The target was thiamine-phosphate synthase from Campylobacter jejuni subsp. jejuni serotype O:2.

Its sequence was: MKNKLDLSLYLVATKGSKSEECFLNTLENAIKGGVSIIQLREKELNAREFYKLGLKVQKLCKSYKIPFLINDRVDIALALDADGVHLGQEDLEAKLARKLLGDEKIIGLSLKKLEQLEFIQGVNYLGCGAIKATPTKESSLLSLELLSQICDKSPIGVVAIGGIDKEALVELKGINLSGVAVVRAIMDAKDAFLAAKELKRKIYENLSLK

The starting design was a 70-residue minibinder: MTVAEFLAAVRRRAQRHARERADSPEELAALDRMLDDSLDEYVDIADEEDGGNGDATEEERAARRARLRR

Co-folded model of the target and the binder:
Amino acid sequence: MKNKLDLSLYLVATKGSKSEECFLNTLENAIKGGVSIIQLREKELNAREFYKLGLKVQKLCKSYKIPFLINDRVDIALALDADGVHLGQEDLEAKLARKLLGDEKIIGLSLKKLEQLEFIQGVNYLGCGAIKATPTKESSLLSLELLSQICDKSPIGVVAIGGIDKEALVELKGINLSGVAVVRAIMDAKDAFLAAKELKRKIYENLSLK
Amino acid sequence: MTVAEFLAAVRRRAQRHARERADSPEELAALDRMLDDSLDEYVDIADEEDGGNGDATEEERAARRARLRR
Repeated sequence: MKNKLDLSLYLVATKGSKSEECFLNTLENAIKGGVSIIQLREKELNAREFYKLGLKVQKLCKSYKIPFLINDRVDIALALDADGVHLGQEDLEAKLARKLLGDEKIIGLSLKKLEQLEFIQGVNYLGCGAIKATPTKESSLLSLELLSQICDKSPIGVVAIGGIDKEALVELKGINLSGVAVVRAIMDAKDAFLAAKELKRKIYENLSLK
Repeated sequence: MTVAEFLAAVRRRAQRHARERADSPEELAALDRMLDDSLDEYVDIADEEDGGNGDATEEERAARRARLRR
């Protein structure tokens, strides 16, 4: 990789009930507000719909030179020639995904336990959470103590995720994070540009990103 | 370049990566199977994006899959 990956404000995006036009406008405004990387996450779309939406999001991301990742589906990422994937522990092993994607694509991996650091070959960054309860995903909570231990032991960047909003950022002070990932704090905001801009400011005020 | 030609090129690149990086013949076979399994899902998507109407027969779909595997 020629440049280091900027994980500071990571948007995980789902279209949901938005029109496609509204969704793409929201993403564009979020980018203009300071989002540095986007993951498209679609659990309810069939493969056809996910691929078609992915083409449009990818085009937008390319025009702003924002890395564009696909959640879970390595096959869809390959079909789109996306910039990479984000995988959970129940998805294709990251080692195997690296072999399909080659050396230049980004692989993120969700991690919930220290022991899982043994299995991060080929991974560029970790996602760790949920930090706070969120309607978006049913998930057990990760204590701030465990998050800090993971960040201190990890040889690669760690992004905190799950229920992150402006208020949660204060609680993350002192933890050796590379960034934070948000969903609803931007996707459900009245003004995605202003929401992203304020989150970015709060990140710089509260976190010492590694 | 059509969407189908793009997908075929991406698939060929992924297969090259897998052959260069697999730790065993068994791992290579598993990686190749994953690439082959995903192709059928994308034939209709490629046709629609290139202006197709999605009415292809199974014979036409099989022929398209064969071309995309090359």

All the structures and binding effects here were computed, and it would take experiments to confirm them.

We began with Leu7Met/Leu31Glu/Glu41Tyr/Glu48Tyr in the binder, and predicted binding was weaker than at the start. These mutations put a methionine in the first helix and, in the second, traded a leucine for an acid and two acids for aromatic rings. Neither this design nor the starting one could be placed reliably on the target, so there were no trustworthy contacts to explain the difference.

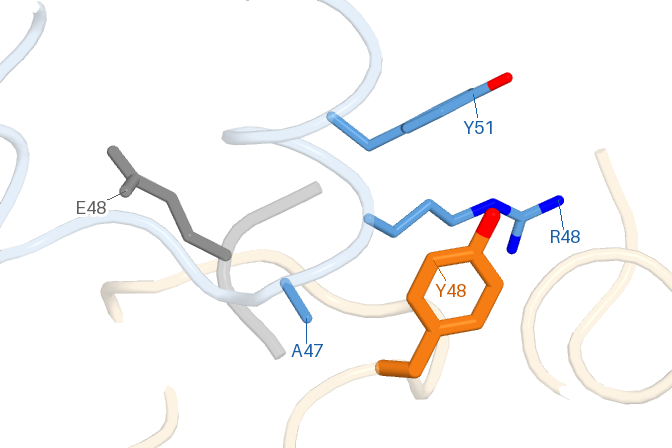
Glu48Tyr is shown with the old binder laid onto the new pose, the old side chain in gray, the new one in orange, and target Ala47, Arg48 and Tyr51 in blue. Only one of the repeated predictions is pictured each time, with dashes for its possible hydrogen bonds; a bond that most other predictions lack is treated as absent in the text.

Going back to the start, Glu27Asp/Tyr42Met/Ile45Arg/Glu49Trp also weakened predicted binding. Everything here was in the second helix, which had an acid shortened, a ring removed, a positive charge added and another acid replaced by a bulky tryptophan. The binder still had no well-defined position on the target.

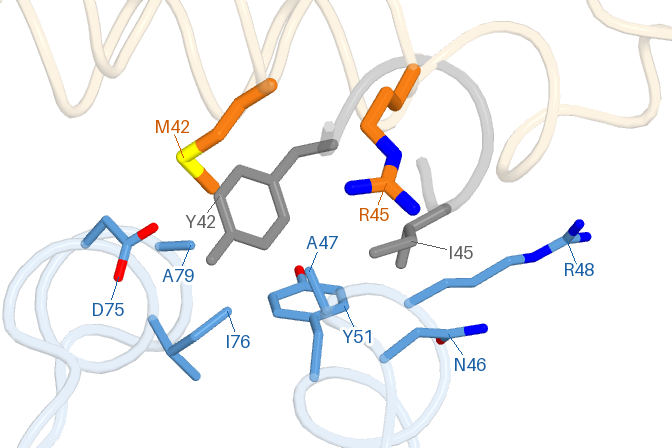
Binder mutations Tyr42Met and Ile45Arg are shown with target Asn46, Ala47, Arg48, Tyr51, Asp75, Ile76 and Ala79.

With Arg13His/Ala14Tyr/Tyr42Met/Glu49Met, predicted binding again fell below that of the starting design. The first helix gained two rings and the second gained two flexible, nonpolar methionines. No convincing complex emerged, and the cause stayed unclear.

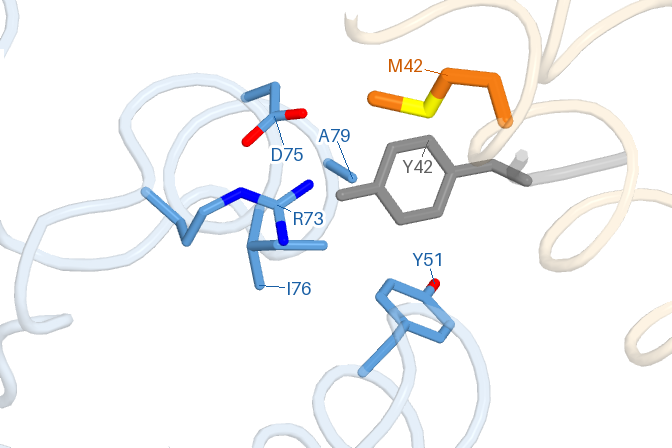
The binder's Tyr42Met is shown with target Tyr51, Arg73, Asp75, Ile76 and Ala79.

Next came Arg21Asn/Glu27Asp/Leu31Tyr/Tyr42Leu, which was likewise predicted to bind more weakly. It took a positive charge from the first helix, while in the second it shortened an acid and made a leucine and a tyrosine change places. Its placement was uncertain too.

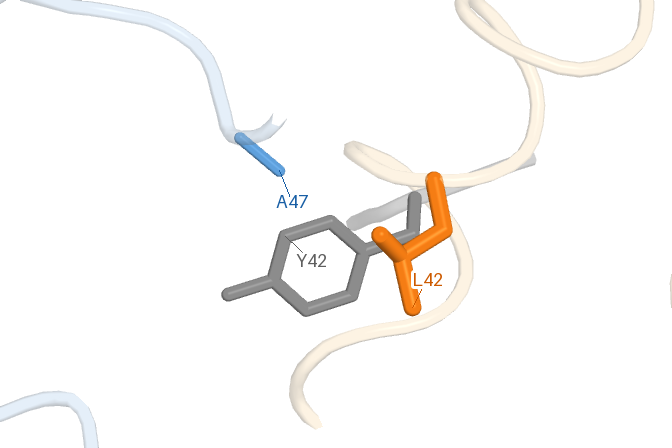
Tyr42Leu is shown near target Ala47, with the old binder superimposed on the new pose.

Val10Leu/His17Asn/Asn53Gly gave weaker predicted binding as well. In the first helix, a nonpolar side chain grew and a histidine became a small amide, and a loop acquired a glycine. Once more there was no dependable interface to inspect, and the starting sequence remained the best design so far.

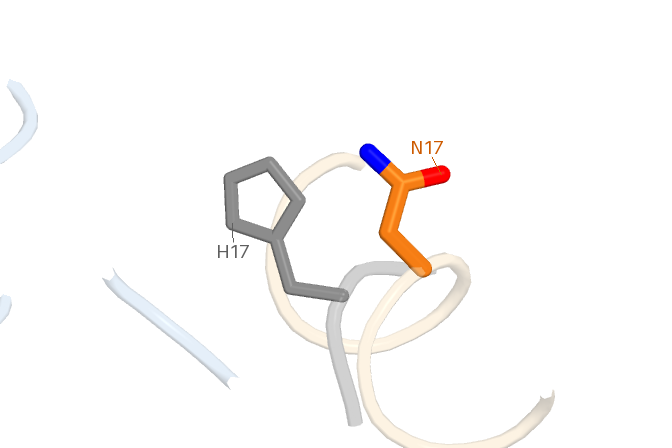
His17Asn is shown with the old binder laid onto the new pose and no target residue near enough to draw.

Then came Val10Leu/His17Asn/Glu49Met/Asn53Gly, and predicted binding was far stronger than at the start. Now we had a clearly placed binder to look at. From its first helix, Leu10 rested against target Ala79 and Asp81, while Asn17 lay against target Leu100 and hydrogen-bonded to its backbone. From the second helix, Met49 packed against target Tyr51 and Lys52. The binder's Gly53, in the loop, made no lasting contact.

Only Glu49Met separated this design from the previous one, so in this background it made the difference. A plausible reason was that methionine could lie along an aromatic ring and the hydrocarbon part of a lysine without the cost of burying a charge. Yet the same mutation had appeared in the third design without rescuing it, so its benefit seemed to depend on its companions. All four mutations were carried forward.

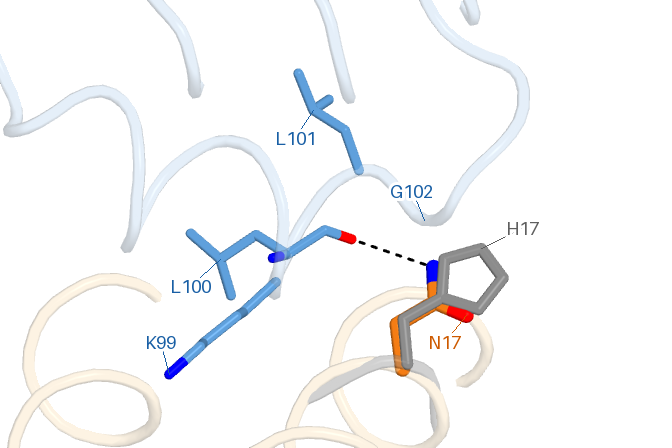
The binder's His17Asn is shown with target Lys99, Leu100, Leu101 and Gly102.

On that new background, Leu31Tyr/Ser38Pro/Met49Asp made predicted binding far weaker, and the binder lost its defined position. All three sites were in the second helix, and all had touched the target: Leu31 at Leu96, Lys99 and Leu100, Ser38 at Asp75, and Met49 at Tyr51 and Lys52. Tyrosine may have crowded the leucine patch, proline may have disrupted the helix, and aspartate put an acid back at position 49. Any of these could have done the damage.

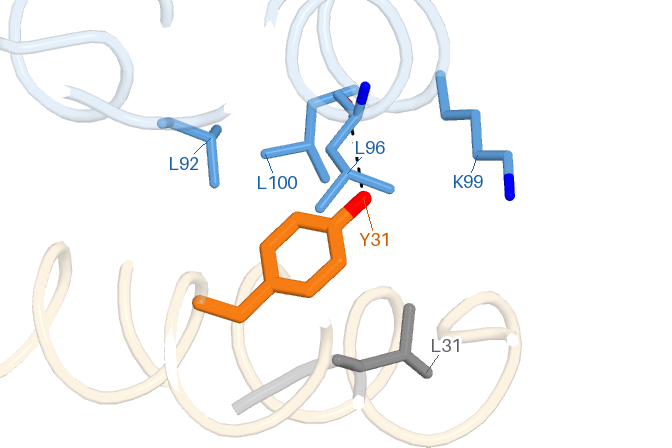
Leu31Tyr is shown with target Leu92, Leu96, Lys99 and Leu100, with the old binder overlaid on the new pose.

Thr2Ser/Leu10Val/Tyr42Leu was predicted to bind more weakly than the best design so far. Binder position 2 had no stable contact before or after. The shorter Val10 touched target Leu78 in place of Ala79 and Asp81. The binder's Tyr42 had packed against target Asp75 and Ala79 and hydrogen-bonded to their backbone, whereas leucine, with neither ring nor hydroxyl, only grazed Ala79.

Elsewhere, binder Val3 lost its contact with target Tyr51, and binder Asp23 its salt bridge to target Lys95. In return, binder Ile45 reached target Arg48, and binder Arg13 was no longer close to the positive charge of target Lys105. Thinner packing around the target's Ala79 was a likely cause of the decline, though positions 10 and 42 could not be judged separately.

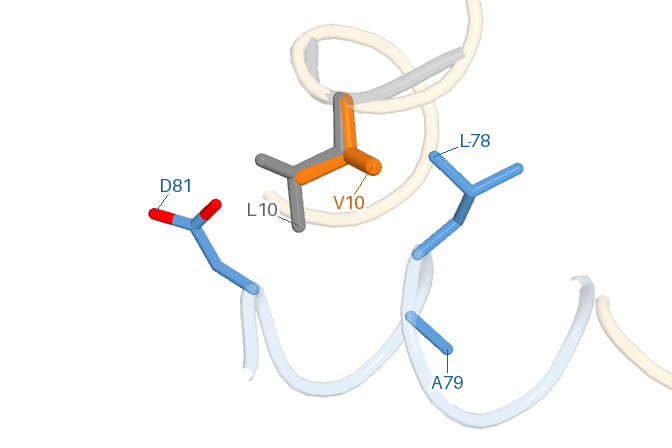
The binder's Leu10Val is shown with target Leu78, Ala79 and Asp81.

With Val3Thr/Tyr42Trp/Gly54Pro, predicted binding became slightly stronger. Thr3, in the binder's first helix, kept the contact that valine had made with target Tyr51. Binder Trp42 lay against target Leu78 and Ala79, a nonpolar surface suited to a broad ring, though the tyrosine's hydrogen bonds were not seen here. In the loop, Pro54 just brushed target Arg48, which also gained a salt bridge from binder Glu48. The small gain could not be assigned to one mutation, and all three were kept.

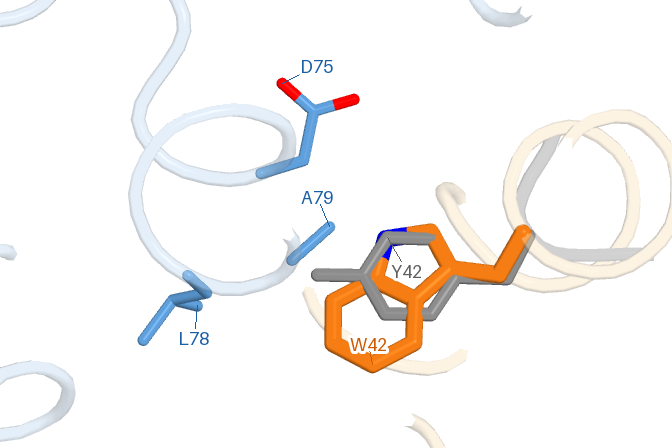
The binder's Tyr42Trp is shown with target Asp75, Leu78 and Ala79.

Leu10Val/Ala14Ile/Asn17Gln/Trp42Leu followed, with far weaker predicted binding and no reliable placement. As in the eighth design, positions 10 and 42 shrank together, presumably loosening the packing over target Ala79. In addition, binder Ala14 had sat against target Leu78, where a branched isoleucine may not have fitted. Glutamine, longer than asparagine by one carbon, may have misplaced the amide that had bonded to the backbone of target Leu100.

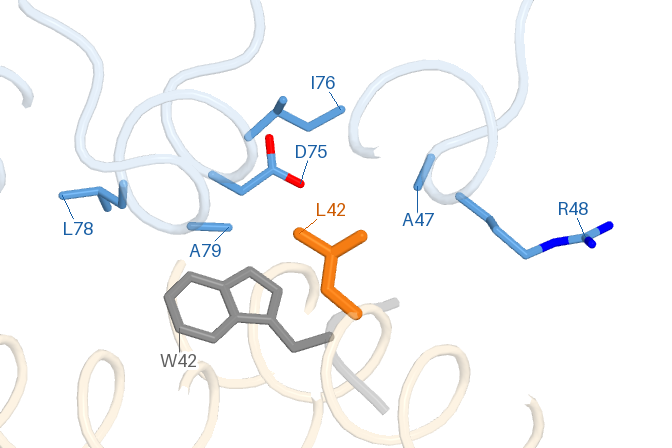
The binder's Trp42Leu is shown with target Ala47, Arg48, Asp75, Ile76, Leu78 and Ala79.

For Ala14Leu/Ala18Gln/Ala22Tyr/Glu41Gln, predicted binding was again far weaker, and the complex became uncertain. Beforehand, binder Ala14 had touched target Leu78, binder Ala18 had shared a backbone-to-backbone hydrogen bond with target Lys99, and Ala22, in the following loop, had skimmed that same lysine. Enlarging all three may have held the first helix away from the surface. Glu41Gln also removed the charge behind a salt bridge to target Arg73, so bulk was not the only suspect.

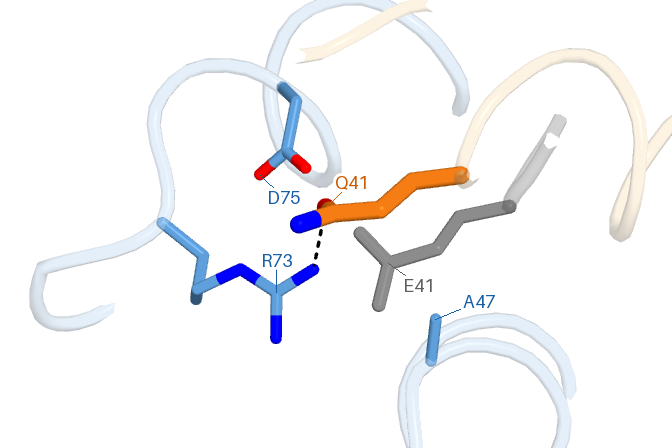
The binder's Glu41Gln is shown with target Ala47, Arg73 and Asp75.

Phe6Arg/Gly52Pro/Arg67Ile/Leu68Ile strengthened predicted binding, although the contacts did little to explain why. Arg6, in the binder's first helix, made only a glancing contact with target Tyr51, where phenylalanine had made no consistent one. Position 52 in the loop and positions 67 and 68 in the third helix had no persistent target contact in either form. An effect on the binder's own fold was possible but unproven. This became the best design so far, with all four mutations retained.

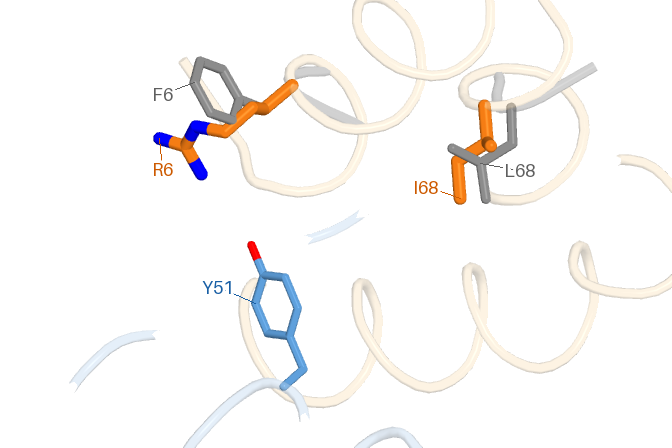
Binder mutations Phe6Arg and Leu68Ile are shown, along with target Tyr51.

Ala30Leu/Glu41Thr/Pro54Gly left predicted binding essentially unchanged. Leu30, in the binder's second helix, made a new contact with target Leu96. Binder Glu41 had touched target Ala47 and paired with Arg73, but it had also sat near the negative charge of Asp75. Threonine gave up that arrangement to pack against Asp75 and hydrogen-bond to it. Binder Gly54 lost the proline's faint contact with target Arg48.

Further off, binder Arg6 gained a hydrogen bond to target Tyr51, Asn17 gained one to the backbone of target Leu101, and Arg21 reached target Gly102. Meanwhile binder Ala14, Ser38 and Trp42 lost their packing against target Leu78, Asp75 and Ala79, respectively. The gains and losses apparently cancelled, and these mutations were not kept.

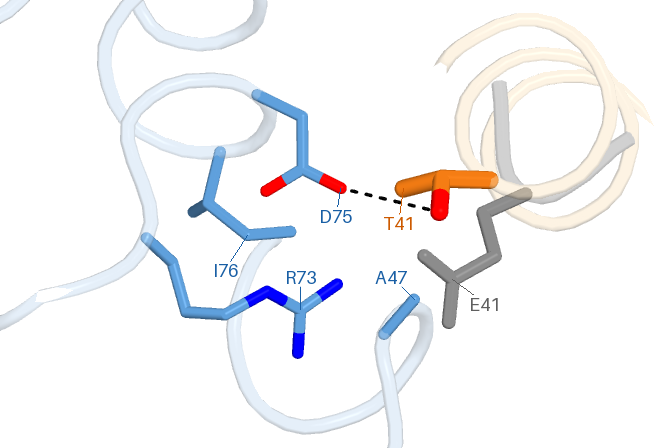
The binder's Glu41Thr is shown with target Ala47, Arg73, Asp75 and Ile76.

Leu10Lys/Arg13Tyr/Leu31Glu/Pro54Trp gave weaker predicted binding than the best design so far. Binder Lys10 formed a salt bridge with target Asp81 but no longer covered Ala79. At binder position 13, tyrosine gave up the arginine's own bridge to Asp81, along with its unfavorable closeness to target Lys105, and scarcely reached target Leu101. So the salt bridge had merely moved, at a cost in packing.

Binder Glu31 still lay against target Leu96 and Leu100 but lost Lys99, leaving a charge on a nonpolar patch, which was probably costly. Binder Trp54 packed against target Arg48, and binder Arg6 hydrogen-bonded to target Tyr51, but these gains were evidently not enough.

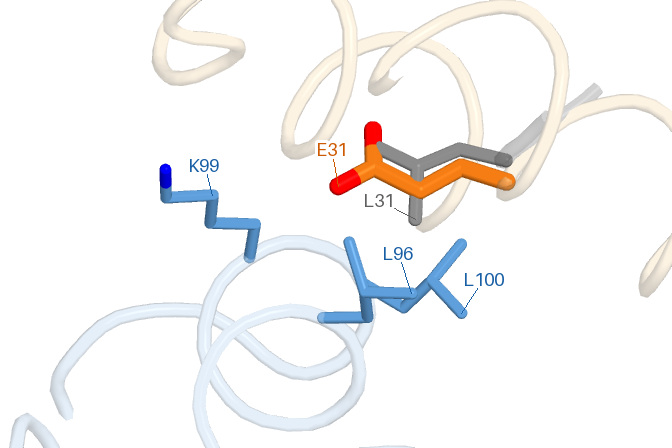
The binder's Leu31Glu is shown with target Leu96, Lys99 and Leu100.

The best design overall was therefore the twelfth, which carried Val3Thr/Phe6Arg/Val10Leu/His17Asn/Tyr42Trp/Glu49Met/Gly52Pro/Asn53Gly/Gly54Pro/Arg67Ile/Leu68Ile. Its predicted binding was far stronger than that of the start, and its interface was modelled with confidence.

Its sequence was: MTTAERLAALRRRAQRNARERADSPEELAALDRMLDDSLDEWVDIADEMDGPGPDATEEERAARRAIIRR

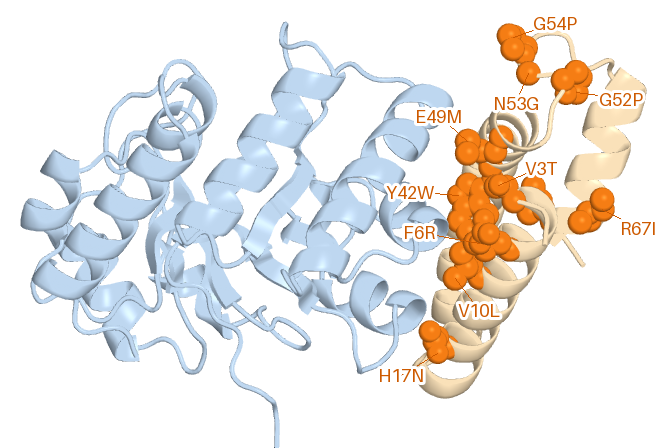
The whole final complex is shown with the target in pale blue, the binder in pale orange, and the side chains that differ from the start as orange spheres.

So what did this target want from a binder? The predictions favored two helices presenting nonpolar side chains to its helical surface. The clearest evidence was for methionine at binder position 49, against target Tyr51 and Lys52, in the company of Leu10, Asn17 and Gly53. The other preferences were inferred from mutations made in groups: leucine at 10 and an aromatic ring at 42 over target Ala79, leucine at 31 against target Leu96 and Leu100, asparagine at 17 for the backbone of Leu100, and small residues at 14 and 18. Around these lay complementary charges, with binder Arg13 and Arg21 meeting target Asp81 and Asp103, and binder acids meeting target Arg48, Lys52, Arg73 and Lys99, although the bridge to Arg73 appeared replaceable.

The predictions went against designs that shrank positions 10 and 42 together, enlarged the alanines at 14 and 18, or put a proline in the second helix. They also disfavored designs with a charge in place of the nonpolar side chain at 10, 31 or 49, even when that charge found a salt bridge.